Mutating a nanobody against a Schizosaccharomyces Aim19 homolog

The target, a homolog of altered inheritance of mitochondria protein 19: MENKELRKSYFQRIYQSYIPAYAFGGALIASVPRAFKRPYGGPFVPGCLLCGGFNAIGGLAIASGDLTNGSGICTAWSIAYLMINATKSIKSFRLYPIALTTFATANAVGYGKTFMNEY

The starting nanobody, or binder: QVQLVESGGGLVQAGGSLRLSCAASGFTFSIYAMHWYRQAPGKEREWVAAISFFFNPTHYADSVKGRFTISRDNAKNTVYLQMNSLKPEDTAVYYCNVKRYDGYGYAYHYWGQGTQVTVSS

Predicted structure:
């Protein structure tokens, strides 16, 4: 009983944290040099900066006690990333763009569930 | 160390107005969302209003919407709750609150001492 309750809340608990937002946002900001020179199916520079920046803003909002707005920002910008980048990343058959798309999917689902539970 | 000090409570007749203040210290006030809660005798603590640091958007419980206004002054590290058209059911201890979420997703709350608001009929 207790282990099932801990296991069921674990996914929701981690997506009440700023960590997935900062990790994804940081990964996108760190992708700017690659996007500038050779994107190879990954995101372009504006996408890195906008999606990365707004995920960082969402993470800051969560850390500062605004879970509803923070999770909403992260959900919206993870979905925006997927709408722009998911197909080209998958078709690239390259680990880096596929990993970013996978990360964005996890964050969209996780922060999306958090946002729906807060609303 | 985080400190929240509420003031401005008192006794007021129904239909009257009161302004609560919460002076904050021990953290970077300008980048934290601030909340007001209240607790009537024998009832659970309930959320009243929130103001974010980001563009200062405000949110209100349905029971107080249109009557209460939350605001903040980042220069004075103070959050305010303007309470208008007070009703006897608004009688409670009002608490200022700030919260943060850690990397594991746990919420940590910091509370003030509370200020009593009593609305007579």
């Amino acid at each position: 009983m207790e282990n099932k309750e801990l296991r069921k809340s674990y996914f929701q608990r981690i997506y009440q944290s700023y960590i997935p937002a900062y990790a994804f946002g940081g990964a996108l900001i760190a992708s700017v040099p690659r996007a500038f020179k050779r994107p190879y199916g990954g995101p372009f520079v504006p996408g890195c900066l906008l999606c990365g920046g707004f995920n960082a803003i969402g993470g800051l909002a969560i850390a500062s006690g605004d879970l509803t707005n923070g999770s909403g920002i992260c959900t919206a910008w993870s979905i925006a990333y997927l709408m722009i980048n998911a197909t080209k990343s998958i078709k690239s058959f390259r680990l880096y763009p596929i990993a970013l798309t996978t990360f964005a999917t996890a964050n969209a689902v996780g922060y999306g569930k958090t946002f729906m539970n807060e609303y | 160390q985080v400190q929240l000090v509420e003031s401005g409570g008192g006794l007021v007749q129904a239909g009257g107005s009161l302004r609560l203040s919460c002076a904050a210290s021990g953290f970077t006030f300008s980048i934290y969302a601030m909340h007001w809660y209240r607790q009537a005798p024998g009832k659970e603590r309930e959320w009243v209003a929130a103001i974010s640091f980001f563009f200062n958007p405000t949110h209100y419980a349905d029971s107080v919407k249109g009557r209460f206004t939350i605001s903040r002054d980042n220069a004075k590290n103070t959050v305010y709750l303007q309470m208008n058209s007070l009703k006897p059911e608004d009688t409670a201890v009002y608490y200022c609150n700030v919260k943060r979420y850690d990397g594991y997703g746990y919420a940590y709350h910091y509370w003030g001492q509370g200020t009593q608001v009593t609305v007579s009929s």

The site includes the target's helical residues Arg13, Gln16 and Ile57 to Ser64, and its loop residues Ser17, Gly65 and Asp66. The binder's CDR1 lies against Ser64 and Asp66, and CDR2 reaches Ile57, Ser64 and Asp66. CDR3 runs along Arg13, Gln16 and Ser17, with its Tyr101 packed against the target's Gln16, Ile62, Gly65 and Leu67. Numbering is sequential along each chain rather than by an antibody scheme.

All structures and binding effects here are model predictions, not experimental findings. Each trial mutates the binder and is compared with the parent sequence, the best design up to that point.

Is complex formation predicted to be favoured or disfavoured by Y32L/D102R/G105F? Strongly disfavoured. In the parent, Tyr32 rests on target Ser64, while the backbones of Asp102 and Gly105 hydrogen-bond to target Ser17 and Gln16. The variant cannot be placed reliably on the target. Larger side chains may distort CDR3, but no single mutation can be blamed.

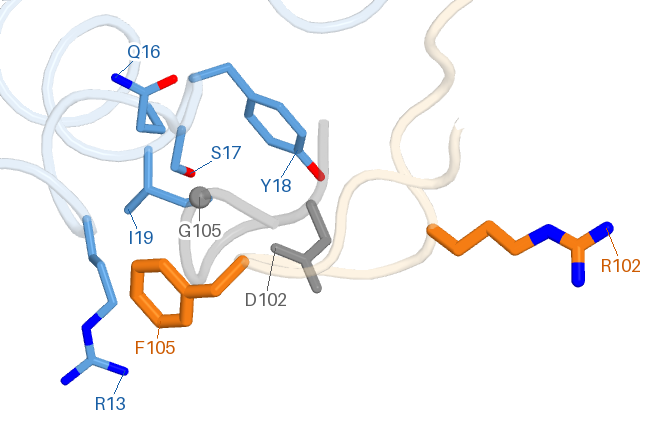
G105F and D102R near target Arg13, Gln16 and Ser17, with old side chains gray, new ones orange and target residues blue. Only one of the repeated predictions is pictured each time, with dashes for its possible hydrogen bonds; the text counts only contacts that most of the models share.

Does G103L/G105D raise predicted binding? It doesn't; it lowers it sharply. The two glycines hydrogen-bond through their backbones to target Ser17 and Gln16, and replacing both leaves no dependable binding mode. Glycine permits tight turns that other residues resist, so one of these positions may need that freedom.

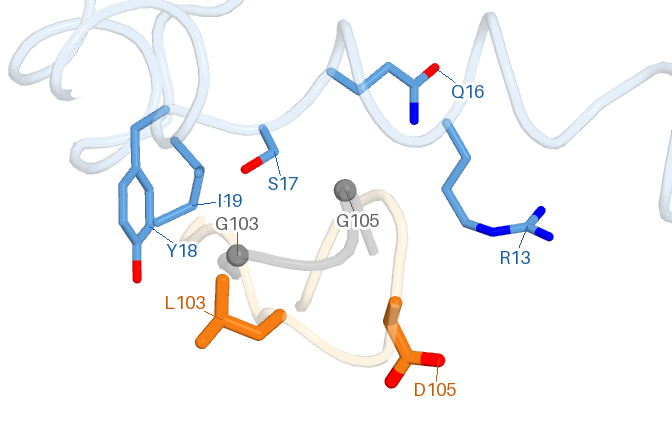
G105D and G103L laid onto the parent's pose, beside target Gln16, Ser17 and Tyr18.

Is A33K/S52H likely to be harmful to predicted binding? Yes, very harmful. Ala33 makes a backbone-to-backbone hydrogen bond with target Ser64 and lies against target Asp66, which Ser52 hydrogen-bonds. The variant's position is uncertain. Lysine might seem a good match for an aspartate, but there is probably too little room for one or both new side chains.

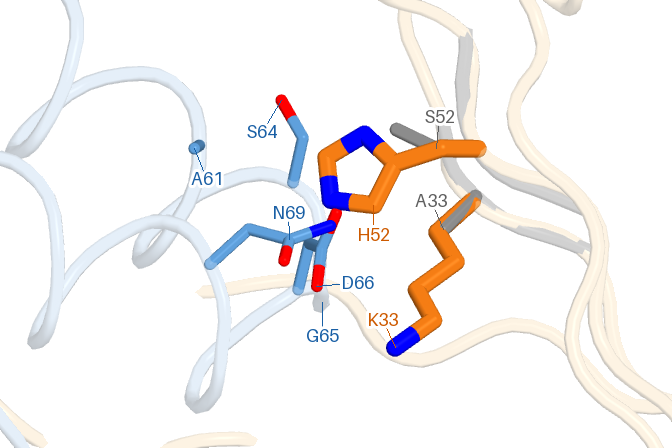
S52H and A33K laid onto the parent's pose, near target Ser64, Gly65 and Asp66.

Is the D102I variant expected to bind the target worse? Yes, far worse. Asp102 bonds to target Ser17 through its backbone, which isoleucine could do in principle, yet no convincing complex forms. The contacts alone do not explain this. Perhaps the short, polar aspartate supports a loop shape that a branched hydrophobic residue cannot.

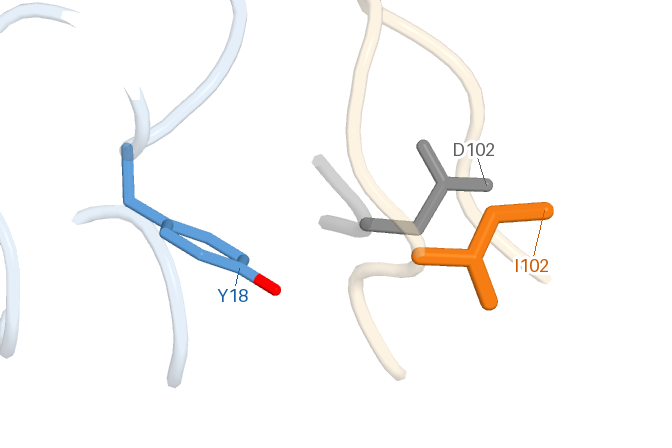
D102I beside target Tyr18.

Does S52Q/D102Q/Y104T help or hurt in the model? It hurts badly. Ser52 and Asp102 hydrogen-bond to target Asp66 and Ser17 respectively, while Tyr104 only grazes target Arg13, Ile14 and Ser17. The variant has no trustworthy placement. Glutamine can form hydrogen bonds but may be too long at 52 or 102, though the effects cannot be separated.

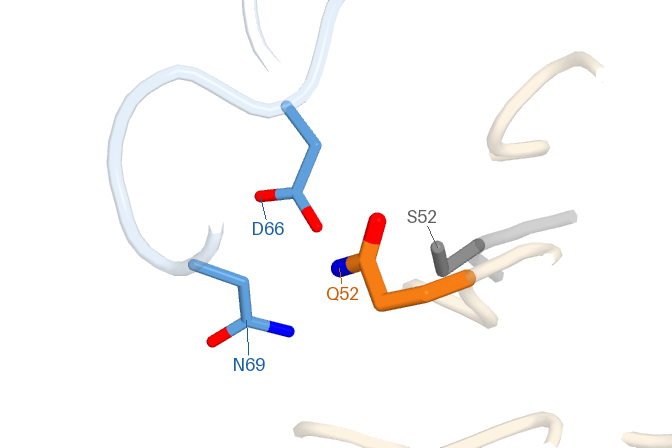
S52Q near target Asp66 and Asn69.

Is G103R a predicted upgrade? No, more of a sidegrade. Arg103 keeps the backbone bond to target Ser17 and adds packing on target Tyr18 and Ile19, while the binder's Phe54 loses contact with target Ile57. Position 103 evidently has room for a side chain, which makes Gly105 the likelier sensitive position in G103L/G105D. The parent is unchanged.

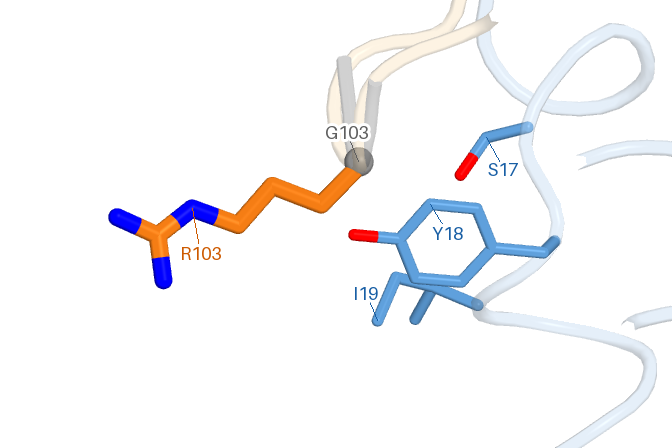
G103R beside target Ser17, Tyr18 and Ile19.

Does the model favour or disfavour complex formation with R100Y/Y104D? It disfavours it. Arg100 only brushes target Ala63, and Tyr104 is similarly peripheral, yet the variant finds no settled position. Such light contacts do not account for the loss, and either mutation could be responsible.

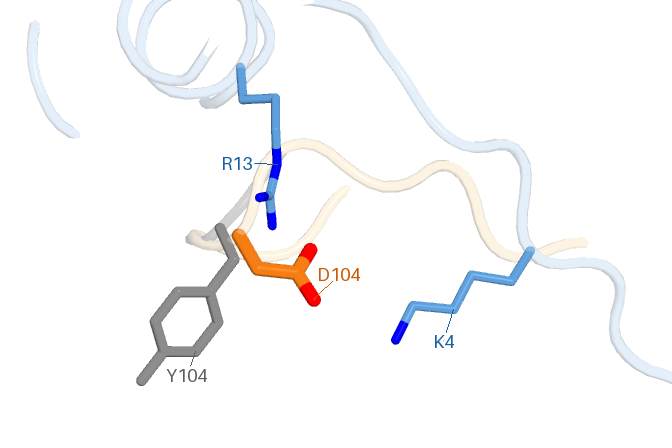
Y104D near target Lys4 and Arg13.

Does N56G/Y106D raise computed binding? It doesn't; it lowers it. Asn56 has no lasting contact, but Tyr106 both hydrogen-bonds to target Arg13 and packs against it. The variant cannot be positioned with confidence. An aromatic ring offers arginine a broad surface that aspartate lacks despite its opposite charge, so Y106D is a plausible but unproven cause.

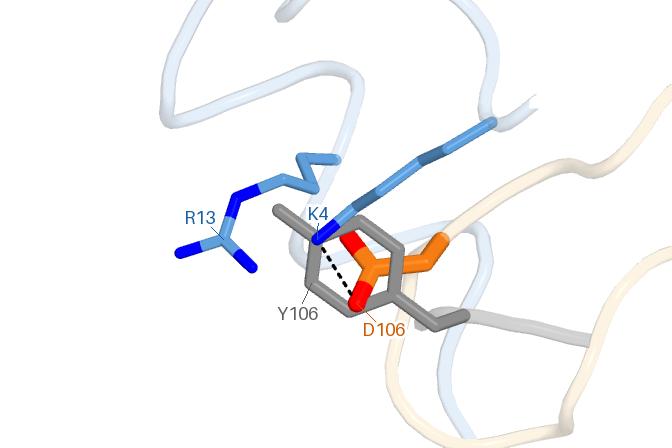
Y106D near target Lys4 and Arg13.

Is H35L/G105Q likely to harm binding in the model? Yes, severely. His35 is only just in touch with target Gly65, and Gly105 makes its backbone bond to target Gln16. The variant yields no reliable complex. Phenylalanine, aspartate and glutamine at 105 all accompany large losses, suggesting a need for glycine, although each comes with other mutations.

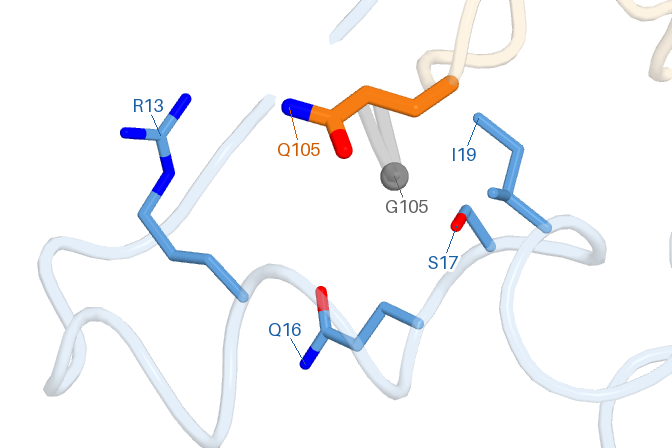
G105Q near target Arg13, Gln16 and Ser17.

Is the H59R variant predicted to bind worse? No, better. His59 hardly reaches target Asn69, whereas the longer Arg59 hydrogen-bonds to target Thr68 and packs on it. The binder's Phe54 and Phe55 also gain packing on target Ala61 and Ile73 respectively. The added reach seems to seat CDR2 more fully, and H59R joins the parent sequence.

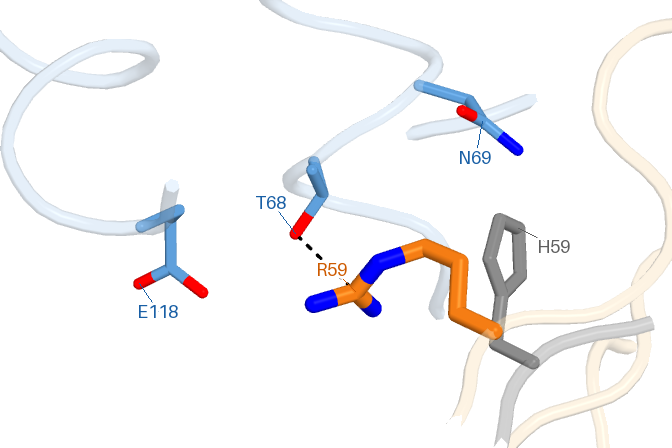
H59R near target Thr68, Asn69 and Glu118.

Is G103A expected to help or hurt? Neither. Ala103 retains the backbone bond to target Ser17 and adds a methyl group against target Tyr18 and Ile19. As with arginine, the extra contact fits but brings no clear predicted gain, so the parent keeps glycine.

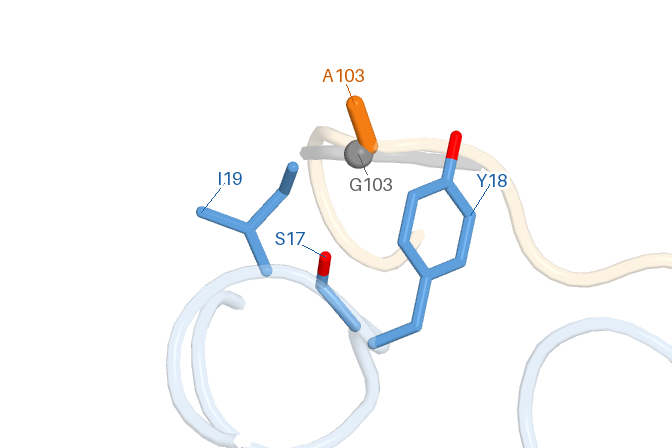
G103A beside target Ser17, Tyr18 and Ile19.

Is R59N/Y104F an upgrade in the model? No, a downgrade. The shorter Asn59 gives up the hydrogen bond and packing with target Thr68 and only skims target Asn69. The binder's Asn56 also loses a backbone bond to Asn69. Phe104 touches the target as lightly as tyrosine does, so losing arginine's reach is the likelier cause.

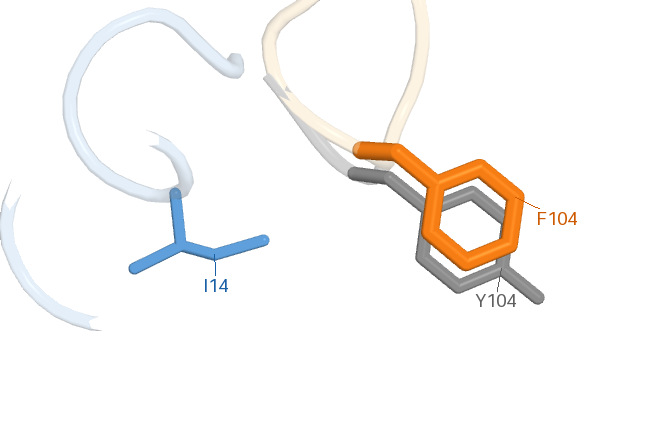
Y104F beside target Ile14.

Is predicted complex formation favoured or disfavoured by A107S? Neither; it is essentially unaffected. Ala107 has no steady contact, while the serine hydroxyl bonds to target Glu5. Elsewhere, Arg59 trades its hydrogen bond to target Thr68 for a salt bridge with target Asp66, and Ile31 loses its backbone bond to target Ser64. Gains and losses appear to cancel, and the mutation is not kept.

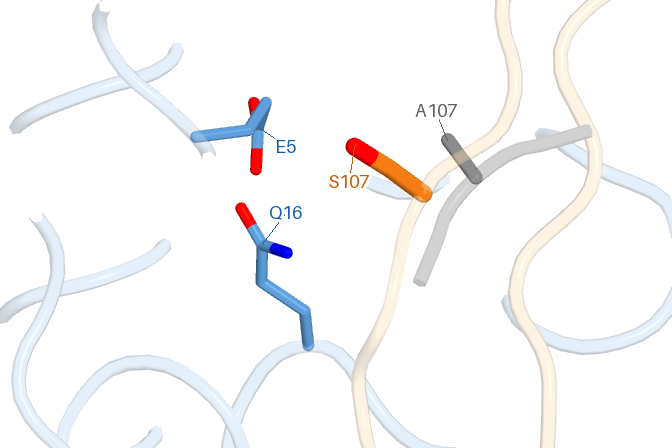
A107S near target Glu5 and Gln16.

Does Y32R/H35Y raise predicted binding? It does. Arg32 preserves the packing on target Ser64 and adds a hydrogen bond to the backbone of target Ala63. Tyr35 bonds to the backbone of target Gly65, which histidine scarcely reaches. Long polar side chains plausibly suit the backbone exposed where this helix ends.

Around them, Ser52 gains packing on target Asp66 and Arg59 forms a salt bridge to it. Hydrogen bonds from Ile31, Arg59 and Tyr106 to target Ser64, Thr68 and Arg13, respectively, are lost. Both mutations enter the parent sequence.

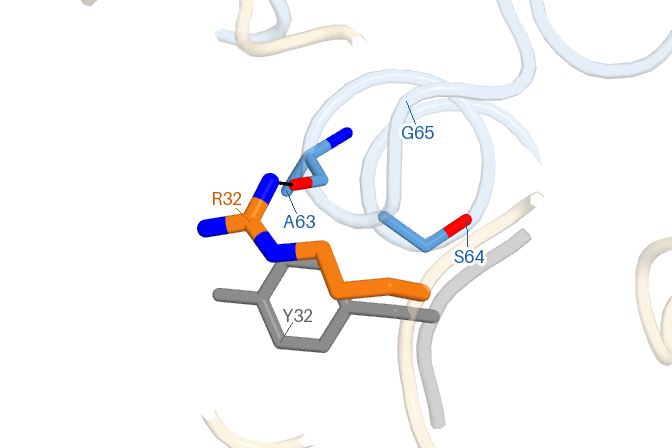
Y32R beside target Ala63, Ser64 and Gly65.

Is G103A/Y104D/H109D likely to be harmful to computed binding? No, likely beneficial. Ala103 keeps the bond to target Ser17 and packs on target Tyr18 and Ile19. Asp104 replaces tyrosine's glancing contacts with a backbone hydrogen bond to target Arg13, whose positive charge may also suit it. Position 109 makes no steady contact before or after. The binder's Phe53 loses packing on target Ser64, and Asn56 its backbone bond to target Asn69.

G103A alone is neutral in an earlier parent, and Y104D also appears in the unfavourable R100Y/Y104D, so the credit belongs to the combination. All three are carried forward.

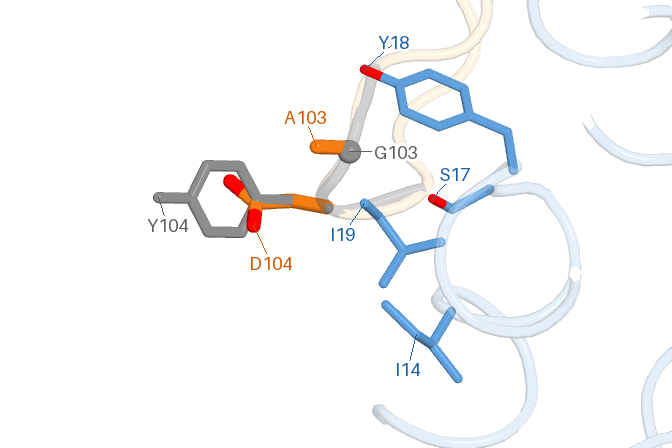
G103A and Y104D near target Ile14, Ser17, Tyr18 and Ile19.

Is the Y35H variant expected to bind worse? Yes, worse. Returning to histidine removes the hydrogen bond to the backbone of target Gly65, and Phe53 regaining contact with target Ser64 does not compensate. This single reversal shows that Tyr35 contributes in its own right, probably because its hydroxyl spans the gap. The parent keeps it.

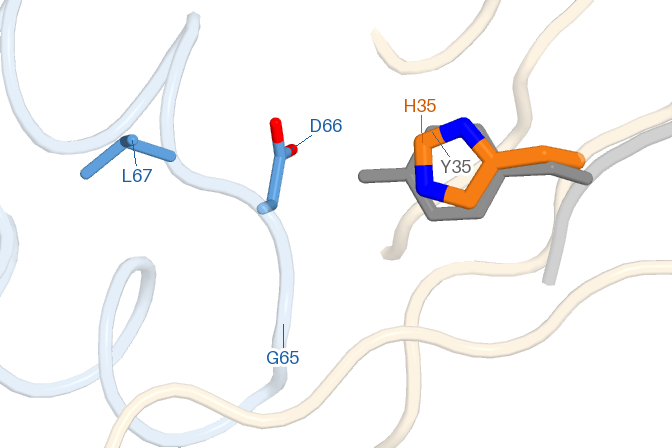
Y35H near target Gly65, Asp66 and Leu67.

Does F54D help or hurt predicted binding? It hurts greatly. The binder's Phe54 covers target Ile57, Leu60 and Ala61, a hydrophobic patch on a helix. With aspartate there, no credible binding mode remains. A small charged group probably leaves the patch uncovered and is costly to bury.

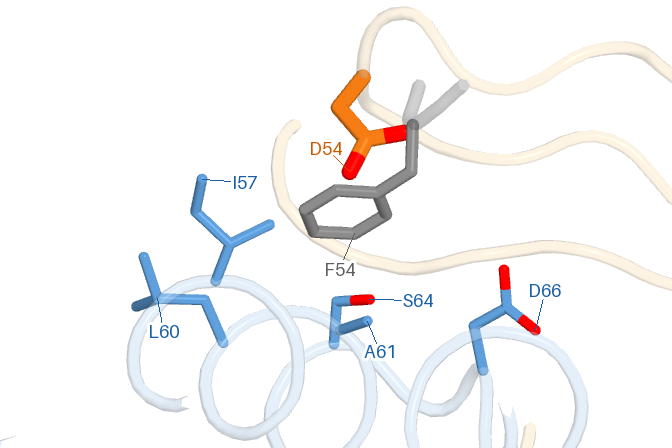
F54D laid onto the parent's pose, near target Ile57, Leu60 and Ala61.

Is I31T a computed upgrade? No, a large downgrade. In this parent Ile31 makes only faint contact with target Ser64, yet the threonine variant cannot be placed with any certainty. The contacts do not explain this; isoleucine may help hold the binder's own loops in shape.

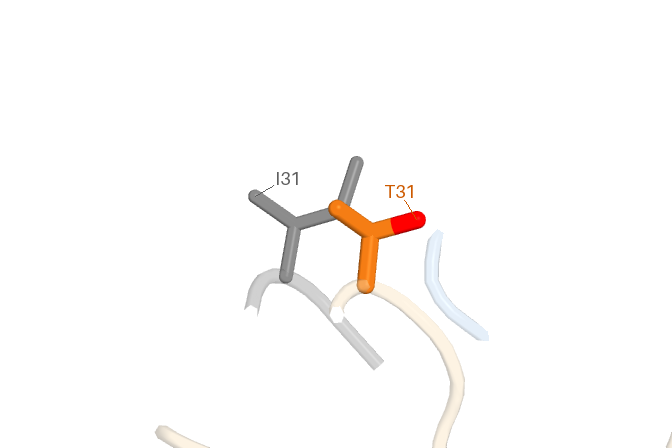
I31T, with no target residue close enough to be drawn.

The best design overall carries Y32R/H35Y/H59R/G103A/Y104D/H109D. It is predicted to bind far better than the start, with a confidently modelled interface.

Its sequence: QVQLVESGGGLVQAGGSLRLSCAASGFTFSIRAMYWYRQAPGKEREWVAAISFFFNPTRYADSVKGRFTISRDNAKNTVYLQMNSLKPEDTAVYYCNVKRYDADGYAYDYWGQGTQVTVSS

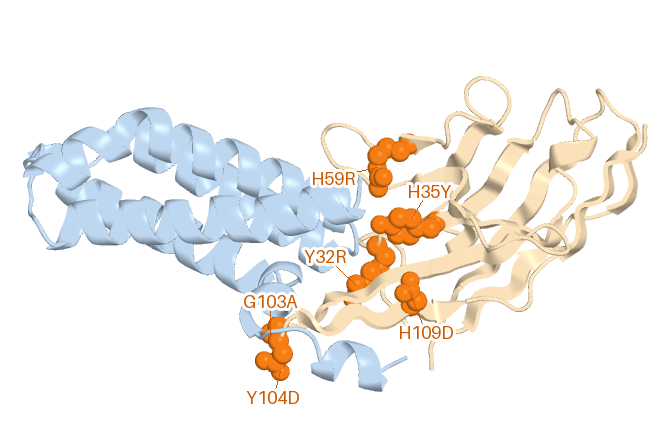
The whole final complex, with the target pale blue, the binder pale orange and side chains that differ from the start as orange spheres.

Around the target's Ala63 to Thr68, the predictions favour long polar side chains beside small ones. Tyr35 reaches the Gly65 backbone, and Arg59 pairs with Asp66 and packs on Thr68; each outperforms histidine in a single mutation. Arg32, not tested alone, bonds to the Ala63 backbone. Ala33 and Ser52 sit close to Asp66 and appear best left small. The target's hydrophobic Ile57, Leu60 and Ala61 suit the binder's aromatic Phe54.

Along the target's Arg13 to Ile19, the predictions favour a CDR3 that keeps its backbone hydrogen bonds from positions 102 to 105, with aspartate at 102 and probably glycine at 105. Position 103 accepts alanine or arginine, and Asp104 is favourable together with Ala103 and Asp109. Rings flank this stretch: Tyr101, never varied, lies on target Gln16, Ile62, Gly65 and Leu67, and Tyr106 on target Glu5, Leu6 and Arg13.

The clearest mutations to avoid are F54D, D102I, I31T and Y35H. On evidence from combined mutations only, the predictions also argue against enlarging positions 33, 52 or 105, shortening Arg59, or replacing Arg100 or Tyr106.